Reshaping a minibinder against the flagella synthesis protein FlgN

The binder covers a long, mostly helical surface of FlgN from Liquorilactobacillus, where hydrophobic side chains mingle with polar and charged ones. It has 86 residues in three helices and lays the third along this surface.

Target sequence: MQETEFQVQLKKFSRILKREKQFLIKDQAEELLALVAQKEQFVPLLQNYEGEISADTRQLLRQIKVQQVENTLLTQQAIGYQKMLMAAVKANLKNPAGTYSKNAEVFDTQRTAMIDREV

Starting binder sequence: SDKIEKILKKAKEKVEKSKTIEDPDEQEDLADEIKDLIDEGYDYFDDDDDDDDGFKDFIIYLIVVILLGIILLILLALYRKRKAAQ

Predicted starting complex, target first:
Amino acid sequence: MQETEFQVQLKKFSRILKREKQFLIKDQAEELLALVAQKEQFVPLLQNYEGEISADTRQLLRQIKVQQVENTLLTQQAIGYQKMLMAAVKANLKNPAGTYSKNAEVFDTQRTAMIDREV
Amino acid sequence: SDKIEKILKKAKEKVEKSKTIEDPDEQEDLADEIKDLIDEGYDYFDDDDDDDDGFKDFIIYLIVVILLGIILLILLALYRKRKAAQ
């Protein structure tokens, strides 16, 4: 593959990452699966490229790294939110009579337990 | 480079694993493993080798980050699919 072709592919991947960010922000998980297939096809392209890496190509690769790291952080935050929702559902046993504990109460209970731990 | 090759191999295995997991506990275990792989990648993401003609190490780092992102996207979609099915 020539370097100019590689640059075209890097620009396509950069657009995929921008769409991924939009789907993460808009909470469109089904659209993310379609992007996964496209991202997987890009992996061997990166892995097999052995041509020249000019300053322009390095800039494209750095931009891709920055955007991918940002998207990974957004994805981790979205997963963390889903984990919190599932934990709250389990703690309430689906339909508890009045959810008494809120974030402040849970936090207070944890602090009290630490203070009483070794008395 | 040997650490990066190990991380790359593990990342590829985890992509395959993520496609088949339905169990929430296994999904959580995989998310923890991805976090460990990210932490290992930080040791190799020093900022110093973006000027070399042998830019393969940077490209391998980039591939690893992309694969970890893919795994996290798959996990997020699985979490959402469970929620939608309820």
């Amino acid at each position: 593959m020539q370097e100019t072709e590689f640059q075209v592919q890097l620009k396509k991947f950069s657009r995929i990452l921008k769409r991924e960010k939009q789907f993460l922000i808009k909470d469109q998980a089904e659209e993310l699966l379609a992007l996964v297939a496209q991202k997987e096809q890009f992996v061997p392209l990166l892995q097999n490229y052995e041509g020249e890496i000019s300053a322009d190509t390095r800039q494209l690769l750095r931009q891709i790294k920055v955007q991918q790291v940002e998207n990974t952080l957004l994805t981790q935050q979205a997963i963390g939110y889903q984990k919190m929702l599932m934990a709250a559902v389990k703690a309430n046993l689906k339909n508890p009579a009045g959810t008494y504990s809120k974030n402040a109460e849970v936090f207070d209970t944890q602090r009290t337990a630490m203070i009483d731990r070794e008395v | 480079s040997d650490k990066i090759e190990k991380i790359l191999k593990k990342a590829k295995e985890k992509v395959e694993k993520s496609k088949t997991i339905e169990d929430p506990d296994e999904q959580e275990d995989l998310a923890d493993e991805i976090k460990d792989l990210i932490d290992e990648g930080y040791d190799y993401f020093d900022d110093d080798d973006d000027d070399d003609d042998g830019f393969k190490d940077f490209i391998i780092y980039l591939i690893v980050v992309i694969l970890l992102g893919i795994i996290l996207l798959i996990l997020l979609a699985l979490y959402r699919k469970r929620k939608a099915a309820q």

Every structure and binding verdict here comes from computation, with nothing measured. Edits always name binder residues, and each mutant is built on and compared with the current lead, initially the starting binder.

1. V15Y changes a helix 1 valine that grazes target E40, and G69Q a helix 3 glycine that grazes target Q68 and T72. Do they improve complementarity at the interface? Result: Yes, predicted binding improves greatly, and this mutant becomes the current lead. Y15 hydrogen-bonds to target E40, while Q69 bonds to target E20, K39, Q68 and T75. Glutamine probably satisfies a polar cluster that glycine cannot reach, though either edit may contribute.

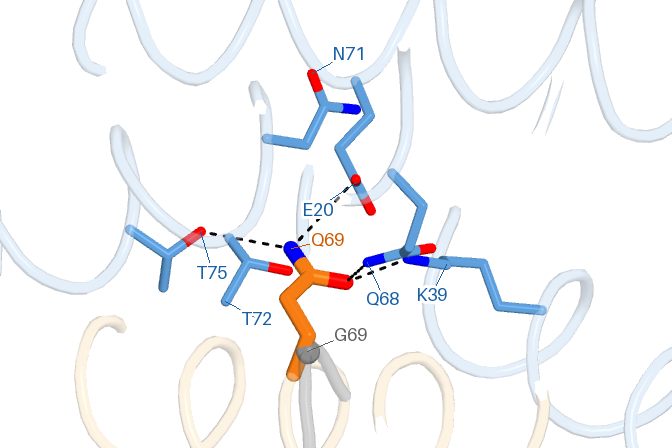
G69Q, with the old residue gray and the new orange, among target E20, K39, Q68 and T75 in blue. Dashes in these pictures mark polar contacts in a single prediction; some don't hold up in repeat predictions, and the text doesn't count them.

2. F55E and L72Y alter helix 3, where F55 rests on target I53, R58 and L61, and L72 on target I79. In which direction, if any, does binding move? Result: Downward; predicted binding deteriorates, so the current lead stays. E55 forms a salt bridge with target R58 but leaves L61, and Y72 hydrogen-bonds to target Q76. Lost aromatic packing may outweigh these polar gains.

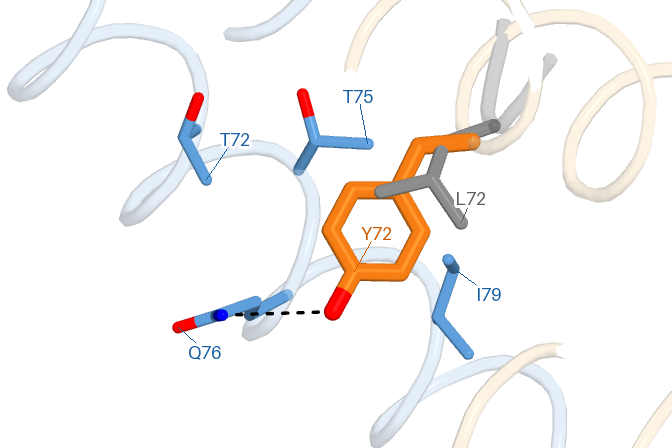
L72Y beside target T72, T75, Q76 and I79.

3. K12T replaces a helix 1 lysine hydrogen-bonded to target Q47, and D32E lengthens a helix 2 acid paired with target K83. Is binding stronger or weaker? Result: Neither; it is predicted to be about equal, and the edits are dropped. E32 keeps the salt bridge, while T12 has no lasting contact, suggesting that its hydrogen bond is dispensable.

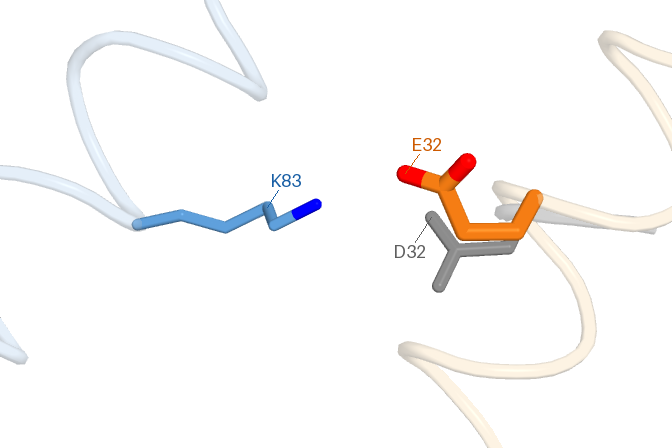
D32E beside target K83.

4. K12I replaces the same partner of target Q47, and D50E changes a loop residue with a backbone hydrogen bond to target R58. Would you expect them to destabilise the complex? Result: No, modelled stability stays about the same, and neither is kept. I12 loses contact and E50 only brushes target R58, so both bonds seem to matter little.

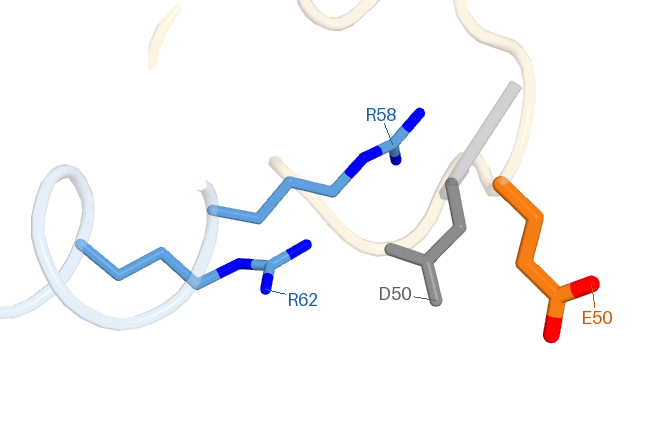
D50E near target R58 and R62.

5. F45D removes a helix 2 ring lying on target K65 and V69, and L73W enlarges a helix 3 leucine against target L32 and V36. What's the verdict? Result: Unfavourable, with far weaker predicted binding; both are discarded. D45 scarcely reaches target K65, while W73 spreads onto target E20, K39 and T75. Packing lost at position 45, crowding around the partners of binder Q69, or both could be responsible.

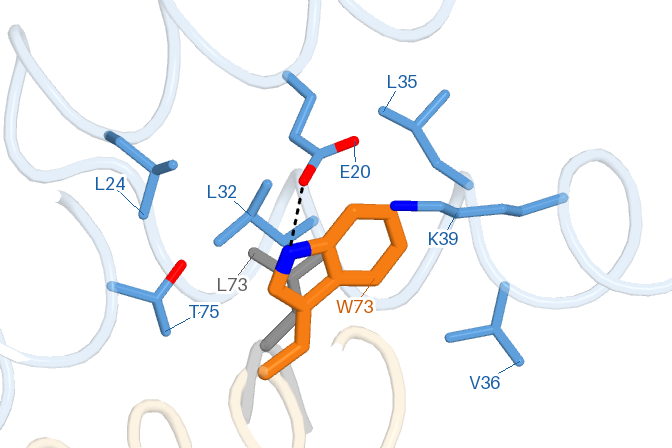
L73W among target E20, L32, V36, K39 and T75.

6. F55E again removes the ring on target I53, R58 and L61, while Q69Y replaces the glutamine bonded to target E20, K39, Q68 and T75. Does the binder hold on any differently? Result: Yes, its predicted hold is far weaker, and the current lead stands. E55 again leaves target L61. Y69 packs broadly but hydrogen-bonds only to target E20 and T75. The fall exceeds that of mutant 2, hinting that tyrosine suits this cluster poorly.

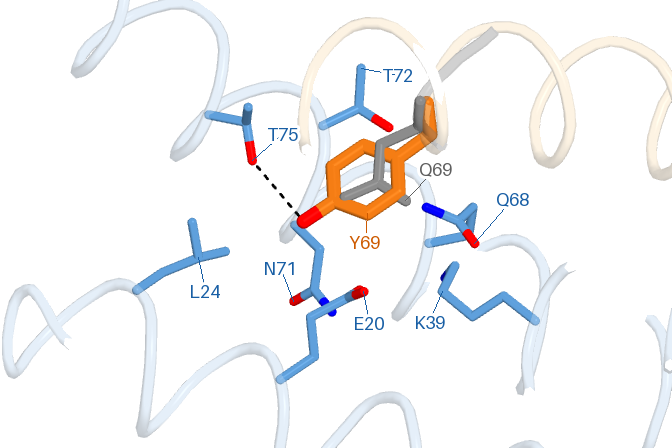
Q69Y among target E20, K39, Q68, N71 and T75.

7. L62I and I74N alter helix 3, where L62 touches target I64, K65 and Q68, and I74 touches target V36. Do they improve the fit? Result: No, predicted binding is essentially unchanged, and neither is carried forward. I62 shifts to target L61 and makes a backbone hydrogen bond with Q68, perhaps compensating for lost packing. N74 makes little contact, so that position appears tolerant.

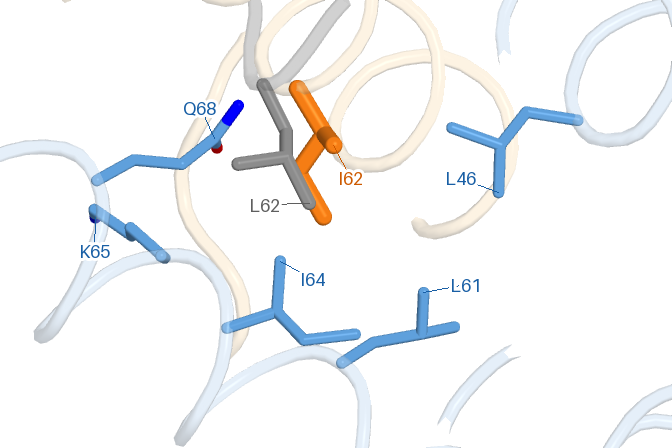
L62I near target L61, I64, K65 and Q68.

8. F58E replaces a helix 3 ring on target L61, R62 and K65, and L76V shortens a leucine on target A78 and I79. Which way, if at all, does binding go? Result: Steeply downward in the prediction; both edits are dropped. E58 has only a salt bridge to target K65, and V76 no longer reaches target A78. Reduced hydrophobic packing at either site is the likely cause.

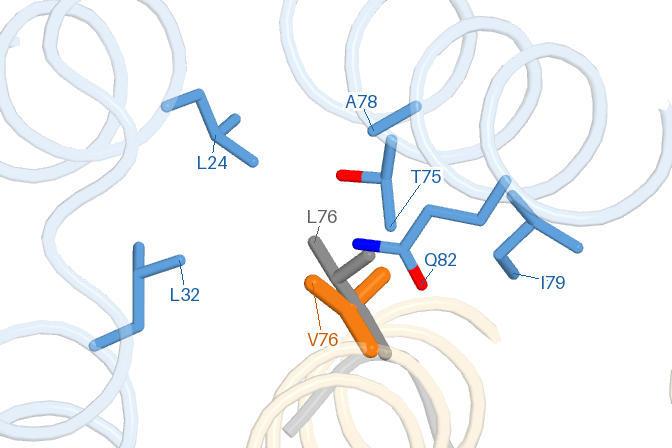
L76V beside target T75, A78 and I79.

9. S18K changes a helix 1 serine with no regular target contact, and I66F enlarges a helix 3 isoleucine against target F13 and Q68. Stronger or weaker? Result: Predicted binding is far weaker, so the current lead remains. K18 stays clear of the target, while F66 additionally touches target F42 and V43. Binder F45 and L62 lose contacts, suggesting that the ring displaces packing elsewhere.

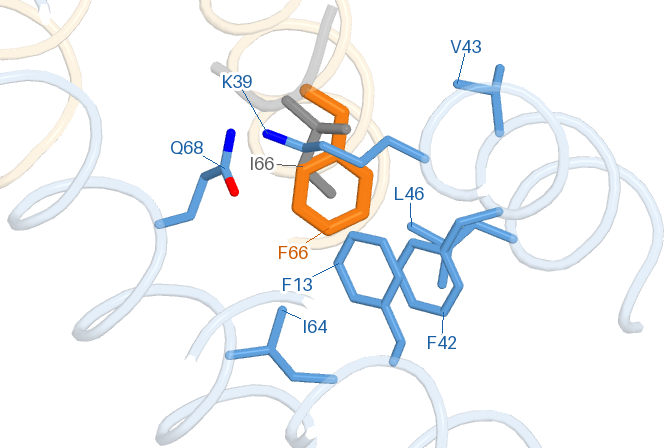
I66F among target F13, F42, V43 and Q68.

10. Y15V removes the tyrosine bonded to target E40, and E28D shortens a helix 2 glutamate that lies against target K83 in a salt bridge. Would you expect a less stable complex? Result: Yes, it is predicted to be destabilised, and neither edit stays. V15 loses the hydrogen bond, and D28 touches target K83 without the bridge. Either loss could explain the decline.

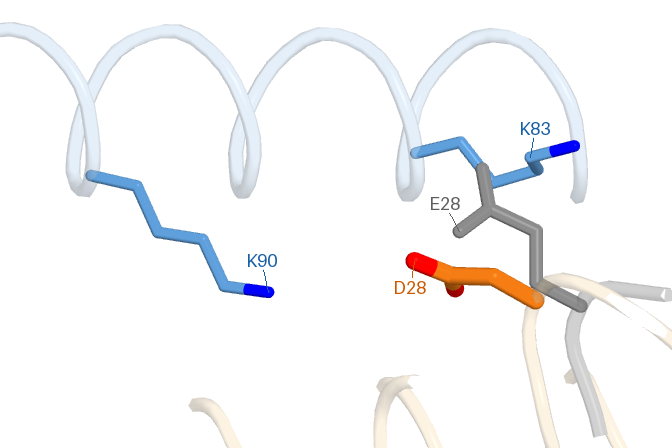
E28D near target K83 and K90.

11. V65M changes a helix 3 valine skimming target Q68 and T72, and I66E replaces the isoleucine on target F13 and Q68. What's the verdict here? Result: Neutral. Predicted binding is about unchanged, as the current lead remains. M65 makes little contact. E66 still touches target F13, forms a salt bridge with K39 and hydrogen-bonds to Q68, which may repay the cost of burying a charge.

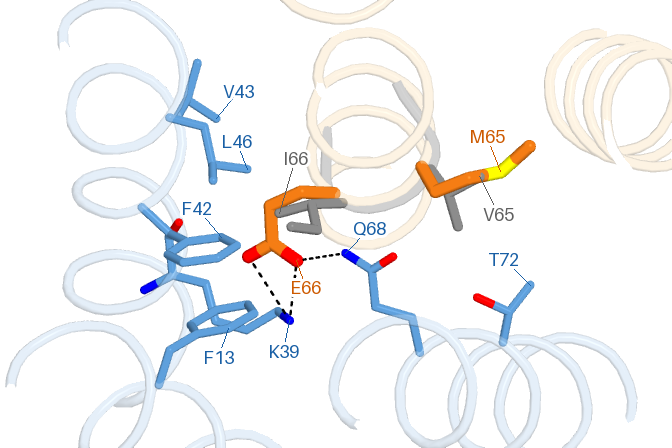
I66E and V65M near target F13, K39, F42 and Q68.

12. K12I replaces the lysine bonded to target Q47, and I74R the isoleucine on target V36. Does the binder's grip change? Result: Not really; the modelled hold is much as before, and both are set aside. I12 again loses contact, while R74 trades packing for a salt bridge with target E40, apparently an even exchange.

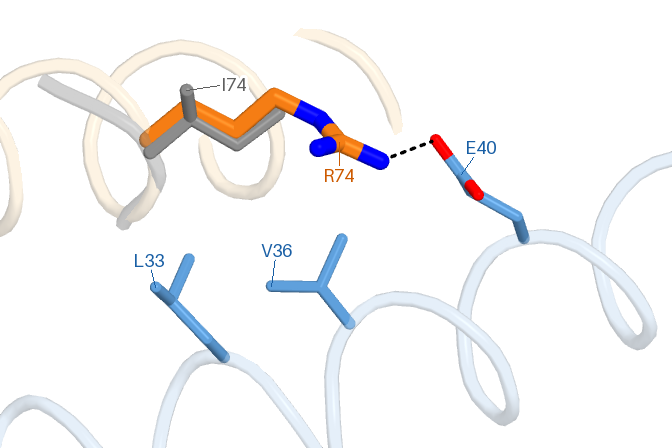
I74R near target L33, V36 and E40.

13. I34V trims a helix 2 residue without lasting target contact, and K83V replaces a lysine late in helix 3 that grazes target Q82 and L85. Does complementarity improve? Result: Yes, predicted binding improves, and this mutant becomes the current lead. V83 settles against target L85 and M86, while V34 stays out of contact. The new hydrophobic packing is a plausible reason, although an indirect effect of I34V cannot be excluded.

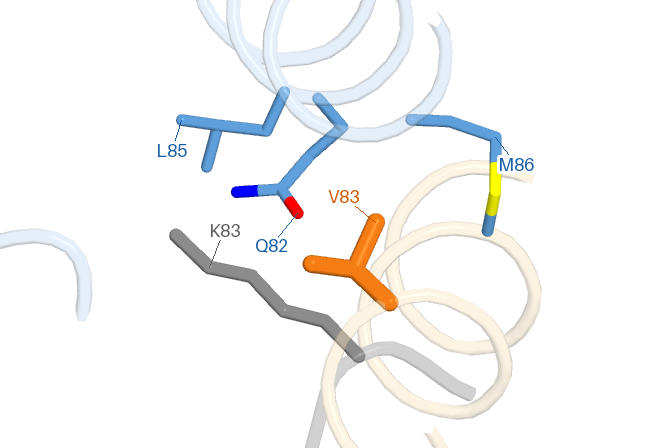
K83V beside target Q82, L85 and M86.

14. V65I enlarges a valine now resting on target Q68 and V69, and Q69F replaces the glutamine bonded to target E20, K39, Q68 and T75. What is the direction of any change? Result: Downward; computed binding deteriorates, and neither is kept. I65 touches target Q68 and T72. F69 lies against the polar cluster but cannot hydrogen-bond through its ring, probably leaving those groups unsatisfied.

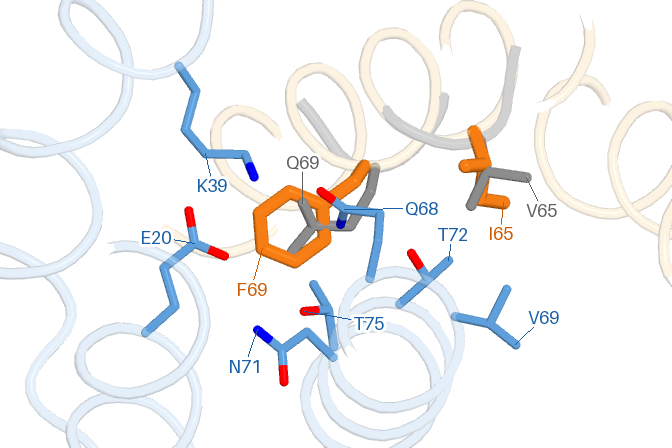
Q69F and V65I among target E20, K39, Q68 and T72.

15. K35F replaces a helix 2 lysine brushing target Q76. R80K changes a helix 3 arginine that binds the side chain and backbone of target D27 and touches A29 and Q82. Stronger or weaker? Result: Neither; predicted binding is about equal, and the current lead stays. F35 covers target Q76 and I79, while K80 keeps the salt bridge but loses the backbone bond. The effects may be small or may cancel.

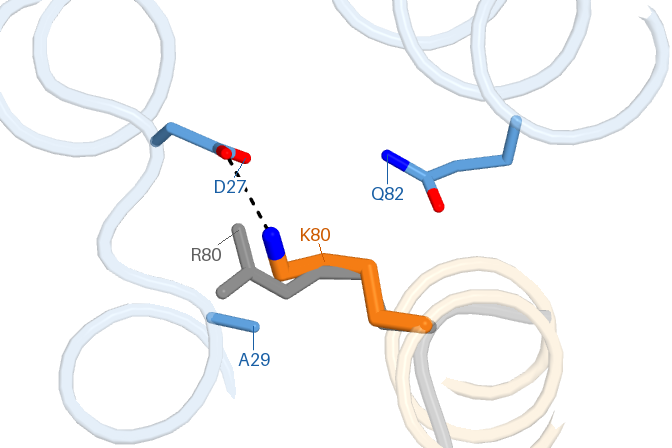
R80K beside target D27, A29 and Q82.

16. K35F, at the lysine near target Q76, comes with Y79F, at a helix 3 tyrosine on target I79, Q82 and K83. Would you expect destabilisation? Result: No, predicted stability is much the same, and neither is adopted. F35 again covers target Q76 and I79, and F79 exchanges target K83 for M86. The tyrosine's hydroxyl seems unnecessary.

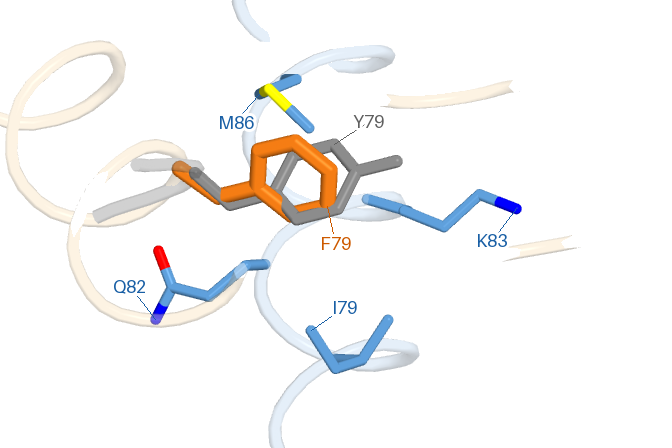
Y79F among target I79, Q82, K83 and M86.

17. L62I reshapes the leucine on target L46, I64, K65 and Q68, and I66V shortens the isoleucine on target F13, F42 and Q68. What's the verdict on this pair? Result: Unfavourable, with weaker predicted binding; both are dropped. I62 gains target L61 but leaves I64 and Q68, and V66 loses target F42. Since mutant 7 tolerates L62I, an underfilled position 66 is the likelier cause, though the backgrounds differ.

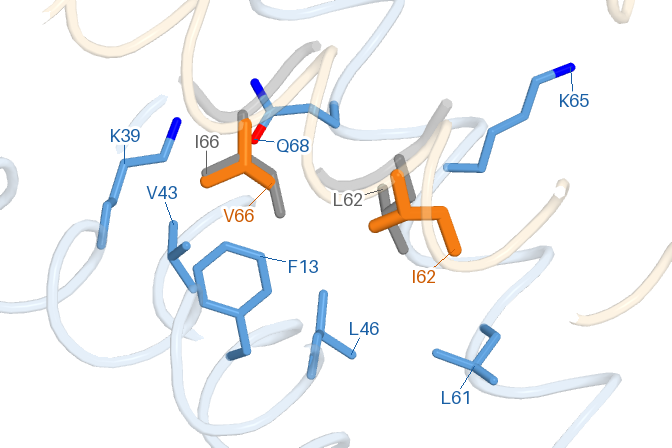
L62I and I66V near target F13, L46, L61 and Q68.

The best design overall is mutant 13, which carries V15Y, I34V, G69Q and K83V. Its interface is modelled with confidence, and its predicted binding is far better than that of the starting binder.

Final binder sequence: SDKIEKILKKAKEKYEKSKTIEDPDEQEDLADEVKDLIDEGYDYFDDDDDDDDGFKDFIIYLIVVILLQIILLILLALYRKRVAAQ

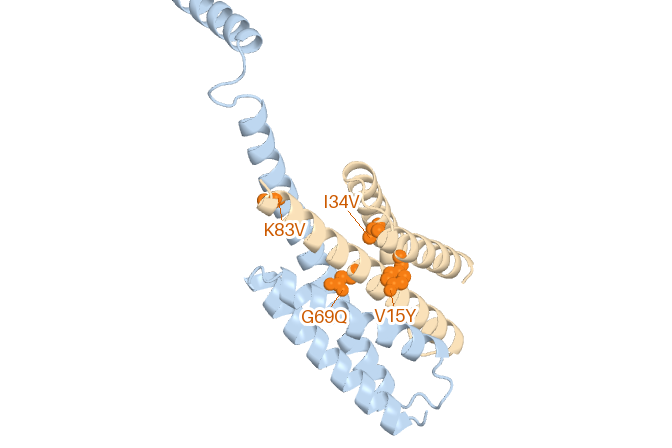
The final complex, with the target pale blue, the binder pale orange and side chains that differ from the start as orange spheres.

Against this target, the predictions favour a long hydrophobic helix with a polar centre. Binder F55, F58, L62, I66, L73 and L76 supply packing, supported by F45 from helix 2, and V83 extends it to target L85 and M86. At the centre, position 69 does best with glutamine, which can both donate and accept hydrogen bonds among target E20, K39, Q68 and T75. Around the edges, binder Y15, E28 and R80 meet target E40, K83 and D27 respectively.

Because edits come in pairs, lessons about single positions are inferences. The predictions favour keeping rings rather than acids at binder positions 45, 55 and 58, avoiding rings at 66, 69 and 73, and not shrinking 66 or 76 to valine. Glutamate is tolerated at 66, where it finds a charged partner, and positions 12, 35 and 74 appear forgiving. Suitable size and chemistry seem to matter more than touching more of the target.